Scientist: The target is a putative pterin-4-alpha-carbinolamine dehydratase from Verrucomicrobiota: MACLAPITNGMIDSMTNTDAVSPSELAGFLETCSGWSQKESEICRTFQFQTFLKAIDFVQAVARVAEEAGHHPDISVHYNKVTLSLMTHSKGCLTTADFEVARRLNELVS

The starting nanobody, numbered sequentially along its chain: QVQLVETGGGLVQPGGSLRLSCTASGFTGYIYKETWYRQAPGKQRELVAVIRILLDTPNYTDSVRGRFTISRDNTKNMVYLQMNSLKPEDTAVYYCNVNNTKSWGQGTQVTVSS

Structure prediction before any mutation:
């Protein structure tokens, strides 16, 4: 919200617009980083595994990536499906940090 | 610093079998991918087999599919490449890797010769 334009953002001058990804950067990311899609101000991907235990193993691997990066997704587990959602909450928008983490998370299943 | 040690190579006749072993030590992250590569004299290193740990689905280059099997022992943190029906064109130095690190072991020589 704070990085995206306008409606709740009467504070545009207080935000670092240089941190927000542009629409063209987001489009490029969605085209090249498989499985991720935009949902409002977030990027999301659902990963599916053969078993619940493999899904939990994946969550543990995600946690290690997030801790190393200092940047953490929302994690939702539904049996053998894990949905990850990323945005930069401190900025209220997507930043390149979200893209870098998403690429690293894709490596876990590449 | 990750250290990779490959063993099990040797001289074998065409149609023979070998089992290669790989030990990775000094690795502190999550291992999500394990691979075998090979490099014949004068050629570039090429992928032979890969296993993606979370997907539990191995994949192979076409020339070895059906003859080679990648596997791992979770309790010993070891990776194996079972090579059956060996052919002269399988002659190479074989290398393992984890997570596509830039660190490489010495490799193990496989020679298939009549």

Colleague: All the structures and outcomes here are computed predictions, not assay results.

Scientist: The first trial combines Tyr32Arg in CDR1 with Leu55Met in CDR2. Is it affinity-enhancing, affinity-reducing or neutral?

Colleague: Strongly affinity-reducing, by prediction. The nanobody's Tyr32 hydrogen-bonds to the target's Glu107 and lies against Leu108, while its Leu55 touches the target's Phe49 and Val109. The variant has no reliable docked structure, and either substitution could be responsible. The starting design remains the current lead.

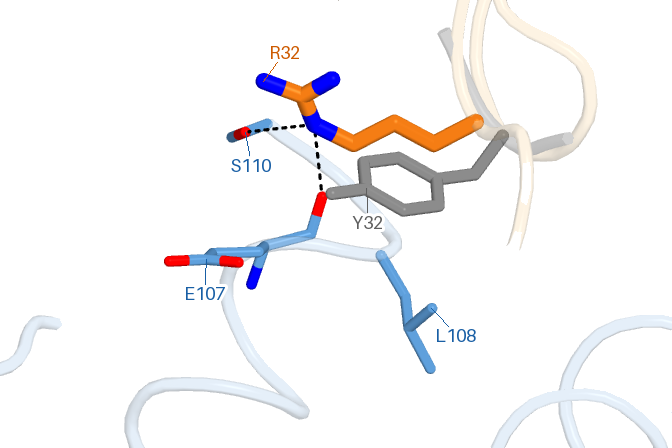
Tyr32Arg, with the old side chain in gray, the new one in orange, and the target's Glu107, Leu108 and Ser110 in blue. These views use one predicted model apiece and draw its polar contacts as dashes; the description keeps to bonds found in a majority of the models.

Scientist: Tell me whether Tyr30Arg, in CDR1, compromises binding or not.

Colleague: Predicted binding is severely compromised. Tyr30 rests on Ala61 in a target helix, and with arginine no clear binding mode emerges. A charged side chain probably suits that small nonpolar surface poorly.

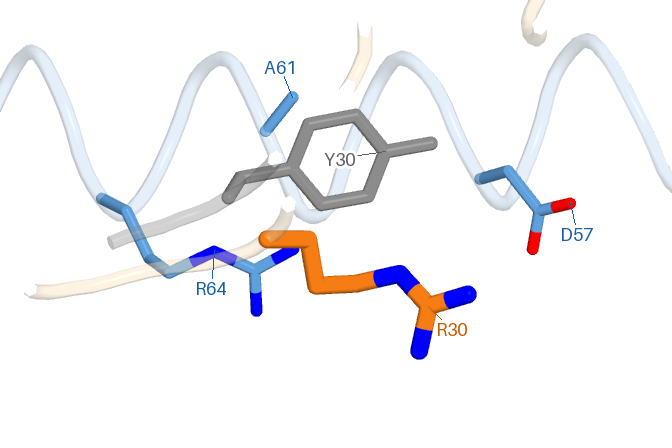
Tyr30Arg beside the target's Asp57, Ala61 and Arg64.

Scientist: With Tyr32Leu and Leu54Gly, should it keep, gain or lose binding?

Colleague: It is expected to lose a great deal. Leu54, in CDR2, sits against the target's Asp57, Phe58 and Leu108. Glycine has no side chain to fill that space, and leucine at 32 cannot make tyrosine's hydrogen bond. Either might explain the uncertain docking.

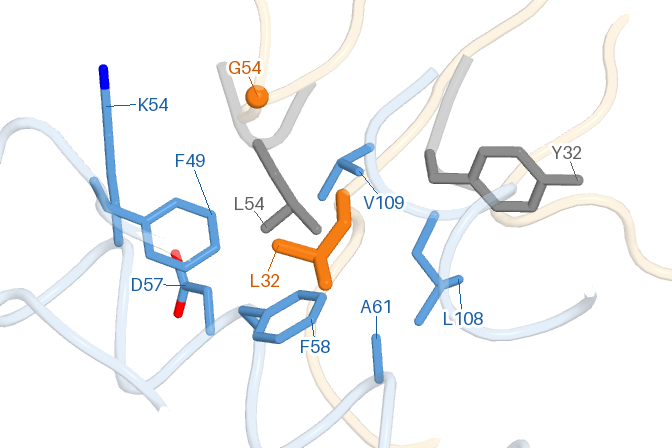
Tyr32Leu and Leu54Gly, with target residues including Asp57, Phe58 and Leu108.

Scientist: Is the CDR2 combination Leu54Trp, Leu55Lys and Asp56Asn favourable?

Colleague: No, it is predicted to be unfavourable. It enlarges one leucine, puts a charge in place of the other, and neutralises Asp56, which only grazes the target's Lys54. The complex is too uncertain to separate those effects.

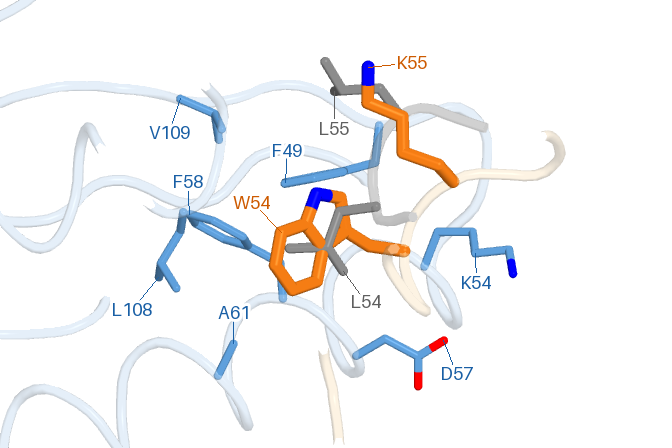
Leu54Trp and Leu55Lys near the target's Phe49, Phe58, Leu108 and Val109.

Scientist: How would Leu54Ile alone change the interaction?

Colleague: It would weaken it sharply in the prediction, leaving no dependable pose. Isoleucine is as large and as hydrophobic as leucine but branches closer to the backbone. I infer that shape matters in reaching the target's Phe58 and Leu108.

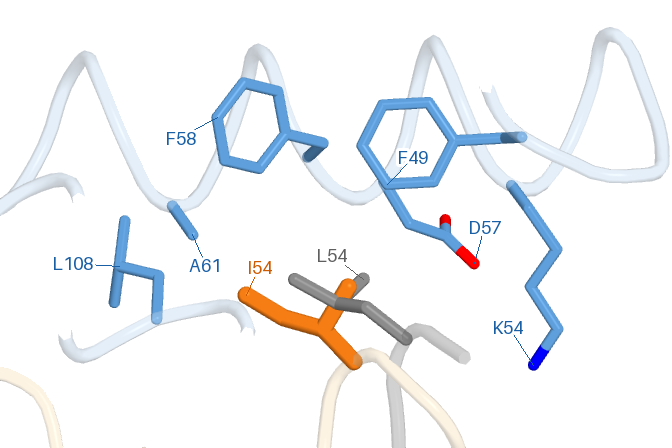
Leu54Ile near the target's Asp57, Phe58 and Leu108.

Scientist: How would you classify Lys33Tyr, in CDR1?

Colleague: As strongly affinity-reducing in the model. Lys33 only brushes Ser110, the target's last residue, yet the tyrosine variant has no convincing placement. So light a contact doesn't explain the size of the loss.

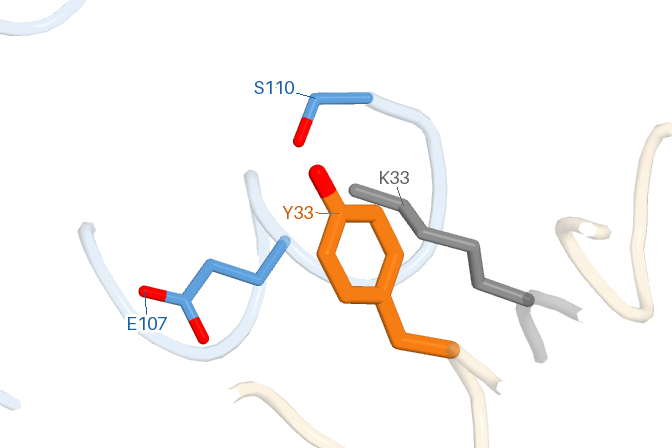
Lys33Tyr beside the target's Glu107 and Ser110.

Scientist: Does binding hold up or suffer with Tyr32Pro, Arg52Gln and Asp56Glu?

Colleague: It is predicted to suffer badly. Proline removes the ring lying against the target's Glu107 and Leu108 and constrains the backbone. Glutamine replaces CDR2's Arg52, which hydrogen-bonds to the backbone of the target's Ser110, and glutamate lengthens residue 56. With docking unresolved, I can't single one out.

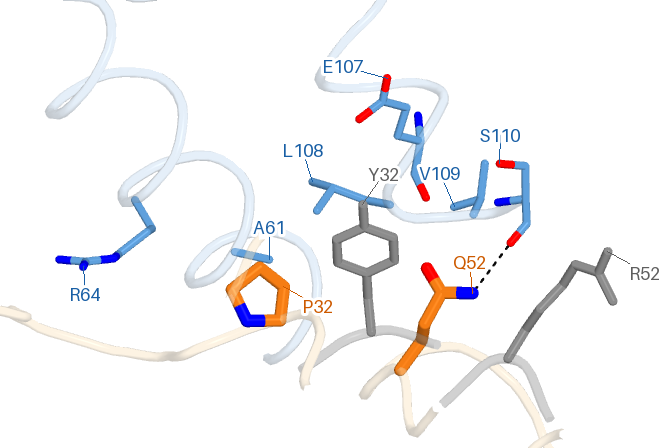
Tyr32Pro and Arg52Gln, with target residues including Glu107, Leu108 and Ser110.

Scientist: Is Leu55Asn expected to keep, gain or lose binding?

Colleague: Likely to lose it, by a wide margin. Leu55 covers the target's Phe49 and Val109, both hydrophobic. A polar amide is probably a poor partner for them, and the model finds no trustworthy arrangement.

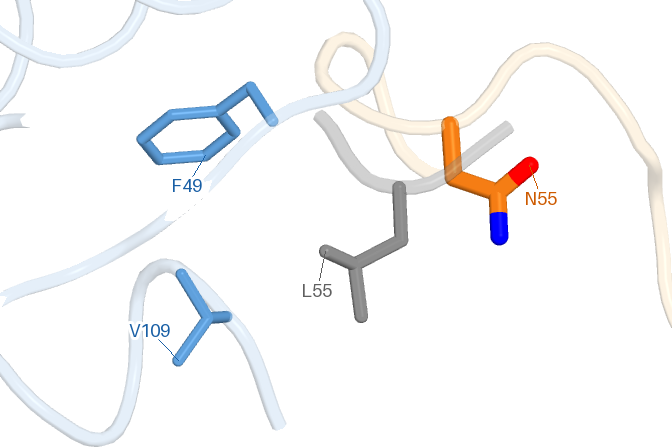
Leu55Asn beside the target's Phe49 and Val109.

Scientist: Would Tyr30Ser be a favourable change?

Colleague: No, predicted binding is weaker, and the pose becomes uncertain. Serine may be too small and polar to cover the target's Ala61 as tyrosine does. None of these substitutions is carried forward.

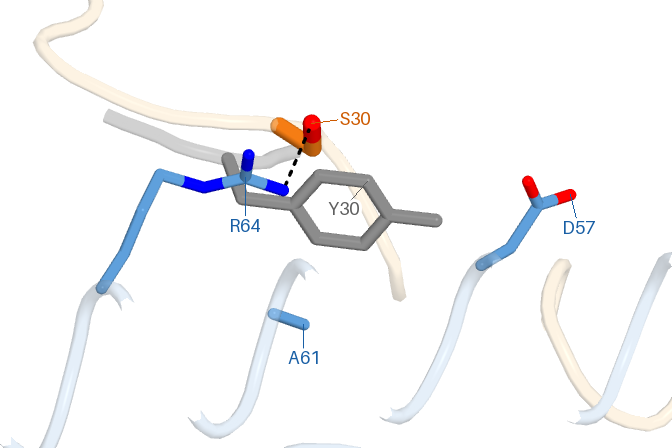
Tyr30Ser near the target's Asp57, Ala61 and Arg64.

Scientist: What would Pro58Thr, in CDR2, do to the interaction?

Colleague: It is predicted to strengthen it, and this becomes the current lead. Neither residue makes lasting contact with the target. Elsewhere, the nanobody's Asp56 gains a salt bridge to the target's Lys54, while Tyr32 loses its hydrogen bond to Glu107. Replacing the rigid proline may let the loop settle differently.

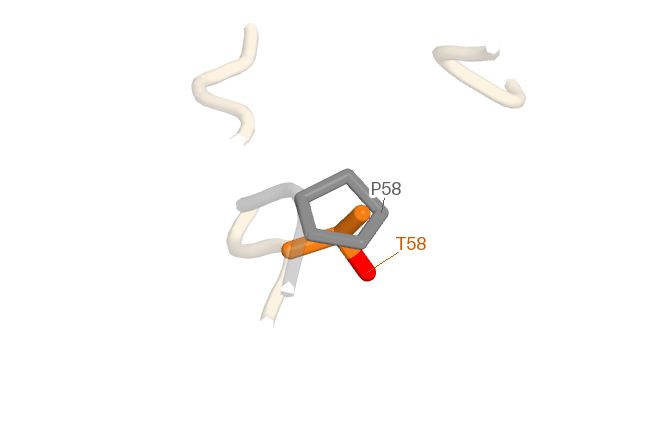
Pro58Thr, with no target residue near enough to be drawn.

Scientist: On that background, how do you classify Tyr30Ile with Leu54Phe?

Colleague: Affinity-enhancing, by prediction, so both join the current lead. Where Tyr30 touches only the target's Ala61, isoleucine also reaches Arg64 and Leu108. Phe54 keeps the contacts leucine has by now, with Phe49, Asp57, Phe58 and Leu108, and adds Ala61. Fuller hydrophobic packing plausibly outweighs a lost hydrogen bond from Lys33 to the target's Ser110, though this trial can't divide the credit.

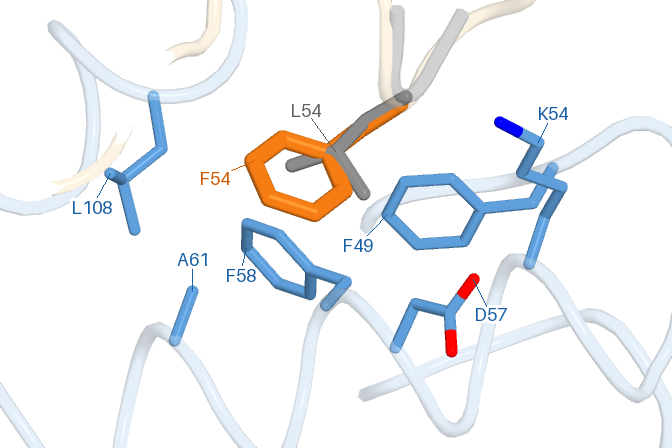
Leu54Phe among the target's Phe49, Asp57, Phe58, Ala61 and Leu108.

Scientist: Tell me whether Ile30Tyr, Phe54Asn and Leu55Lys together leave binding compromised or intact.

Colleague: Heavily compromised, the model says, with no settled pose. Three nonpolar side chains facing the target's Phe49, Phe58, Ala61, Leu108 and Val109 give way to more polar ones. That probably undermines the packing, although their separate shares are unknown.

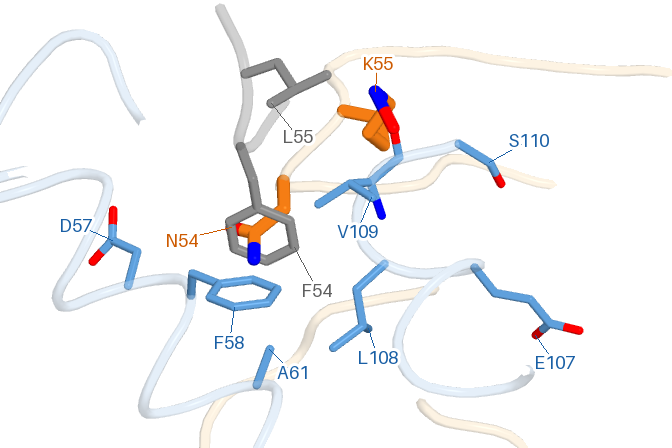
Phe54Asn and Leu55Lys, with target residues including Phe58, Ala61, Leu108 and Val109.

Scientist: Would Arg52Leu with Phe54Trp keep, gain or lose binding?

Colleague: A large loss is expected. Trp54 actually touches more of the target, adding Lys54, Val109 and a hydrogen bond to Leu108's backbone, and Lys33 gains one to Glu107's backbone. But Leu52, though it reaches Val109, gives up arginine's hydrogen bond to Ser110, and Ile30 loses all its packing. The bulkier ring may displace Ile30, or the missing arginine may be the problem.

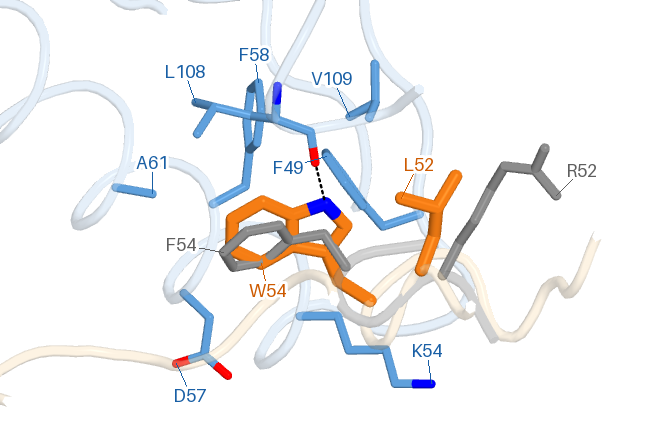
Phe54Trp and Arg52Leu, with target residues including Phe49, Phe58, Leu108 and Val109.

Scientist: Are Lys33Arg, Asp56Met and Asn100Gly favourable together?

Colleague: Yes, the prediction is favourable, and all three enter the current lead. Like lysine, Arg33 hydrogen-bonds to the backbone of the target's Ser110, and it adds another bond to that residue. Met56 gives up the salt bridge but still lies against the target's Gln50 and Lys54, and its backbone now hydrogen-bonds to Gln50. The nanobody's Ile53 loses a backbone bond to Lys54. Position 100, in CDR3, has no persistent contact either way. The new bonds may explain the gain, but no substitution is isolated.

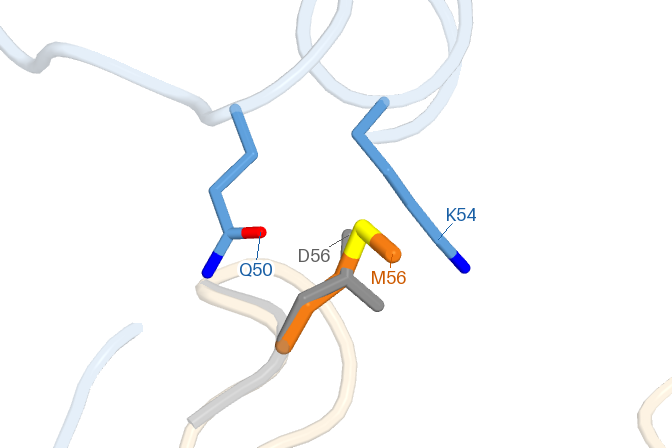
Asp56Met beside the target's Gln50 and Lys54.

Scientist: How would Arg52Tyr change the interaction?

Colleague: It would weaken the modelled interaction greatly. Tyrosine keeps arginine's contact with the target's Ser110 and adds Val109, and the nanobody's Thr57 gains a hydrogen bond to Val109's backbone. However, Ile30 leaves Arg64 and Leu108 for Gln60, and Tyr32 comes away from Glu107. The ring seems to shift the nanobody at CDR1's expense. Arginine's charge may also suit the target's C-terminus.

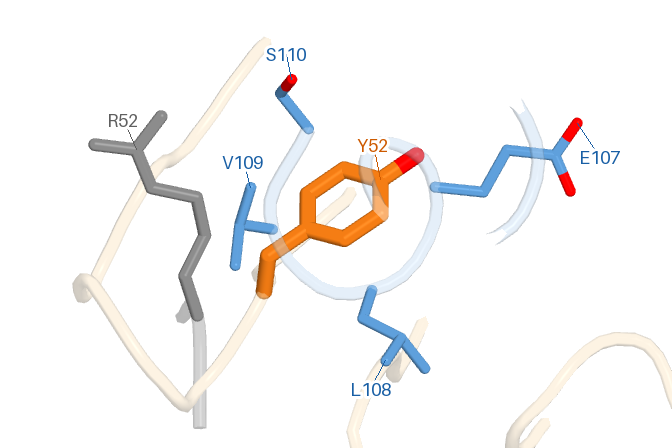
Arg52Tyr near the target's Glu107, Leu108, Val109 and Ser110.

Scientist: Classify Ile30Tyr on its own.

Colleague: Affinity-reducing in the prediction. Restoring tyrosine keeps the contact with the target's Ala61 but drops Arg64 and Leu108. This isolates isoleucine's contribution: its compact, branched shape apparently fits here better than a long, flat ring.

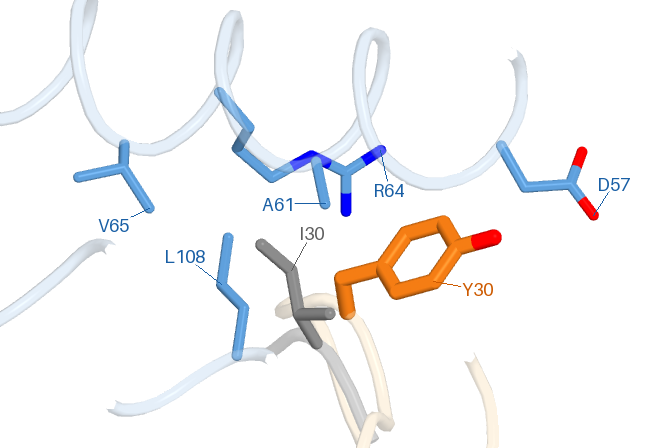
Ile30Tyr near the target's Ala61, Arg64 and Leu108.

Scientist: Does Ile30Arg compromise binding or preserve it?

Colleague: It is predicted to compromise it. Arginine forms a salt bridge with the target's Asp57, but comes close to the positively charged Lys54 and abandons isoleucine's packing on Ala61, Arg64 and Leu108. The ion pair apparently can't repay those costs.

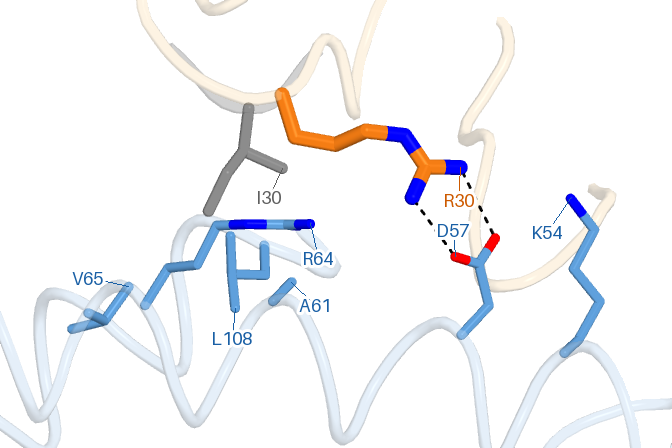
Ile30Arg, with target residues including Lys54, Asp57, Ala61 and Arg64.

Scientist: Should Tyr32Phe keep, gain or lose binding?

Colleague: Likely to keep it, at about the same level, so the current lead retains tyrosine. Both rings lie against the target's Glu107 and Leu108. The hydroxyl no longer makes a hydrogen bond in this background, which probably explains why it is dispensable.

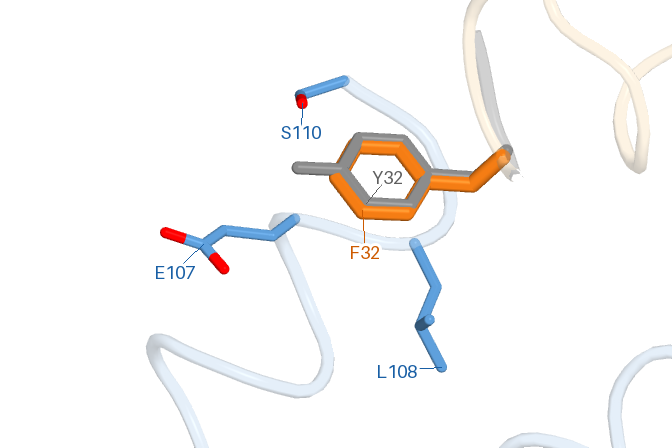
Tyr32Phe beside the target's Glu107, Leu108 and Ser110.

Scientist: Is Ile30Leu with Arg52Leu a favourable change?

Colleague: No, it is predicted to be highly unfavourable. Leu30 keeps the target's Ala61 and Arg64 but trades Leu108 for Gln60. Leu52 still touches Ser110, yet Arg33 loses a hydrogen bond to that residue. Every replacement of Arg52 accompanies a large predicted loss, so I suspect that position, without clearing Leu30.

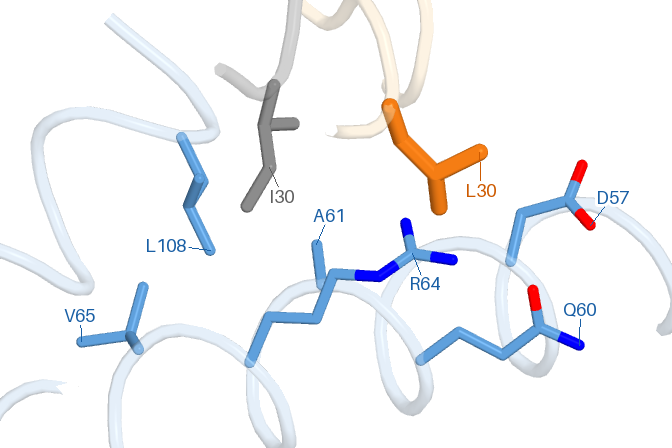
Ile30Leu near the target's Gln60, Ala61, Arg64 and Leu108.

Scientist: Which design is best overall?

Colleague: The one carrying Tyr30Ile, Lys33Arg, Leu54Phe, Asp56Met, Pro58Thr and Asn100Gly. It has a confidently modelled interface and is predicted to bind far better than the starting nanobody: QVQLVETGGGLVQPGGSLRLSCTASGFTGIIYRETWYRQAPGKQRELVAVIRIFLMTTNYTDSVRGRFTISRDNTKNMVYLQMNSLKPEDTAVYYCNVNGTKSWGQGTQVTVSS

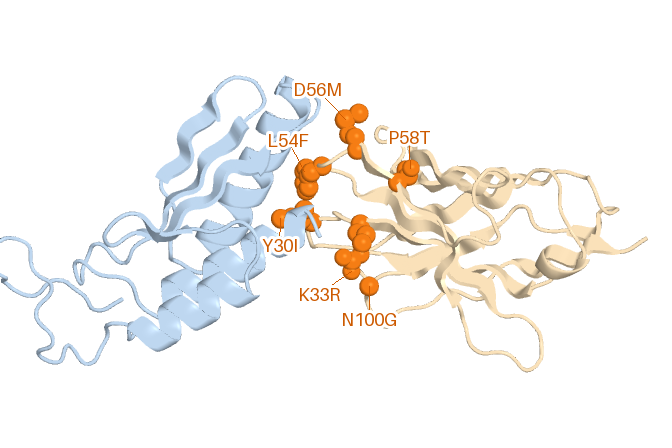
The final complex, with the target in pale blue, the nanobody in pale orange, and side chains that differ from the start as orange spheres.

Scientist: What does this target want from a binder?

Colleague: The predictions favour close hydrophobic packing on its Phe49, Phe58, Ala61, Leu108 and Val109, supplied by CDR1 and CDR2. On the nanobody, that means isoleucine at 30, an aromatic ring at 32, leucine at 55 and phenylalanine at 54, though that phenylalanine is never assessed alone.

At the edges, they favour keeping Arg52 beside the target's Ser110, and threonine over proline at the nanobody's position 58. Arg33, hydrogen-bonding to Ser110, and Met56, against Gln50 and Lys54, are supported only as a group with Gly100.

They argue against arginine, serine or tyrosine at 30, isoleucine at 54, asparagine at 55, and tyrosine at 33 or 52. Above all, avoid buying a salt bridge or an extra contact at the cost of the packing around the target's Ala61 and Leu108.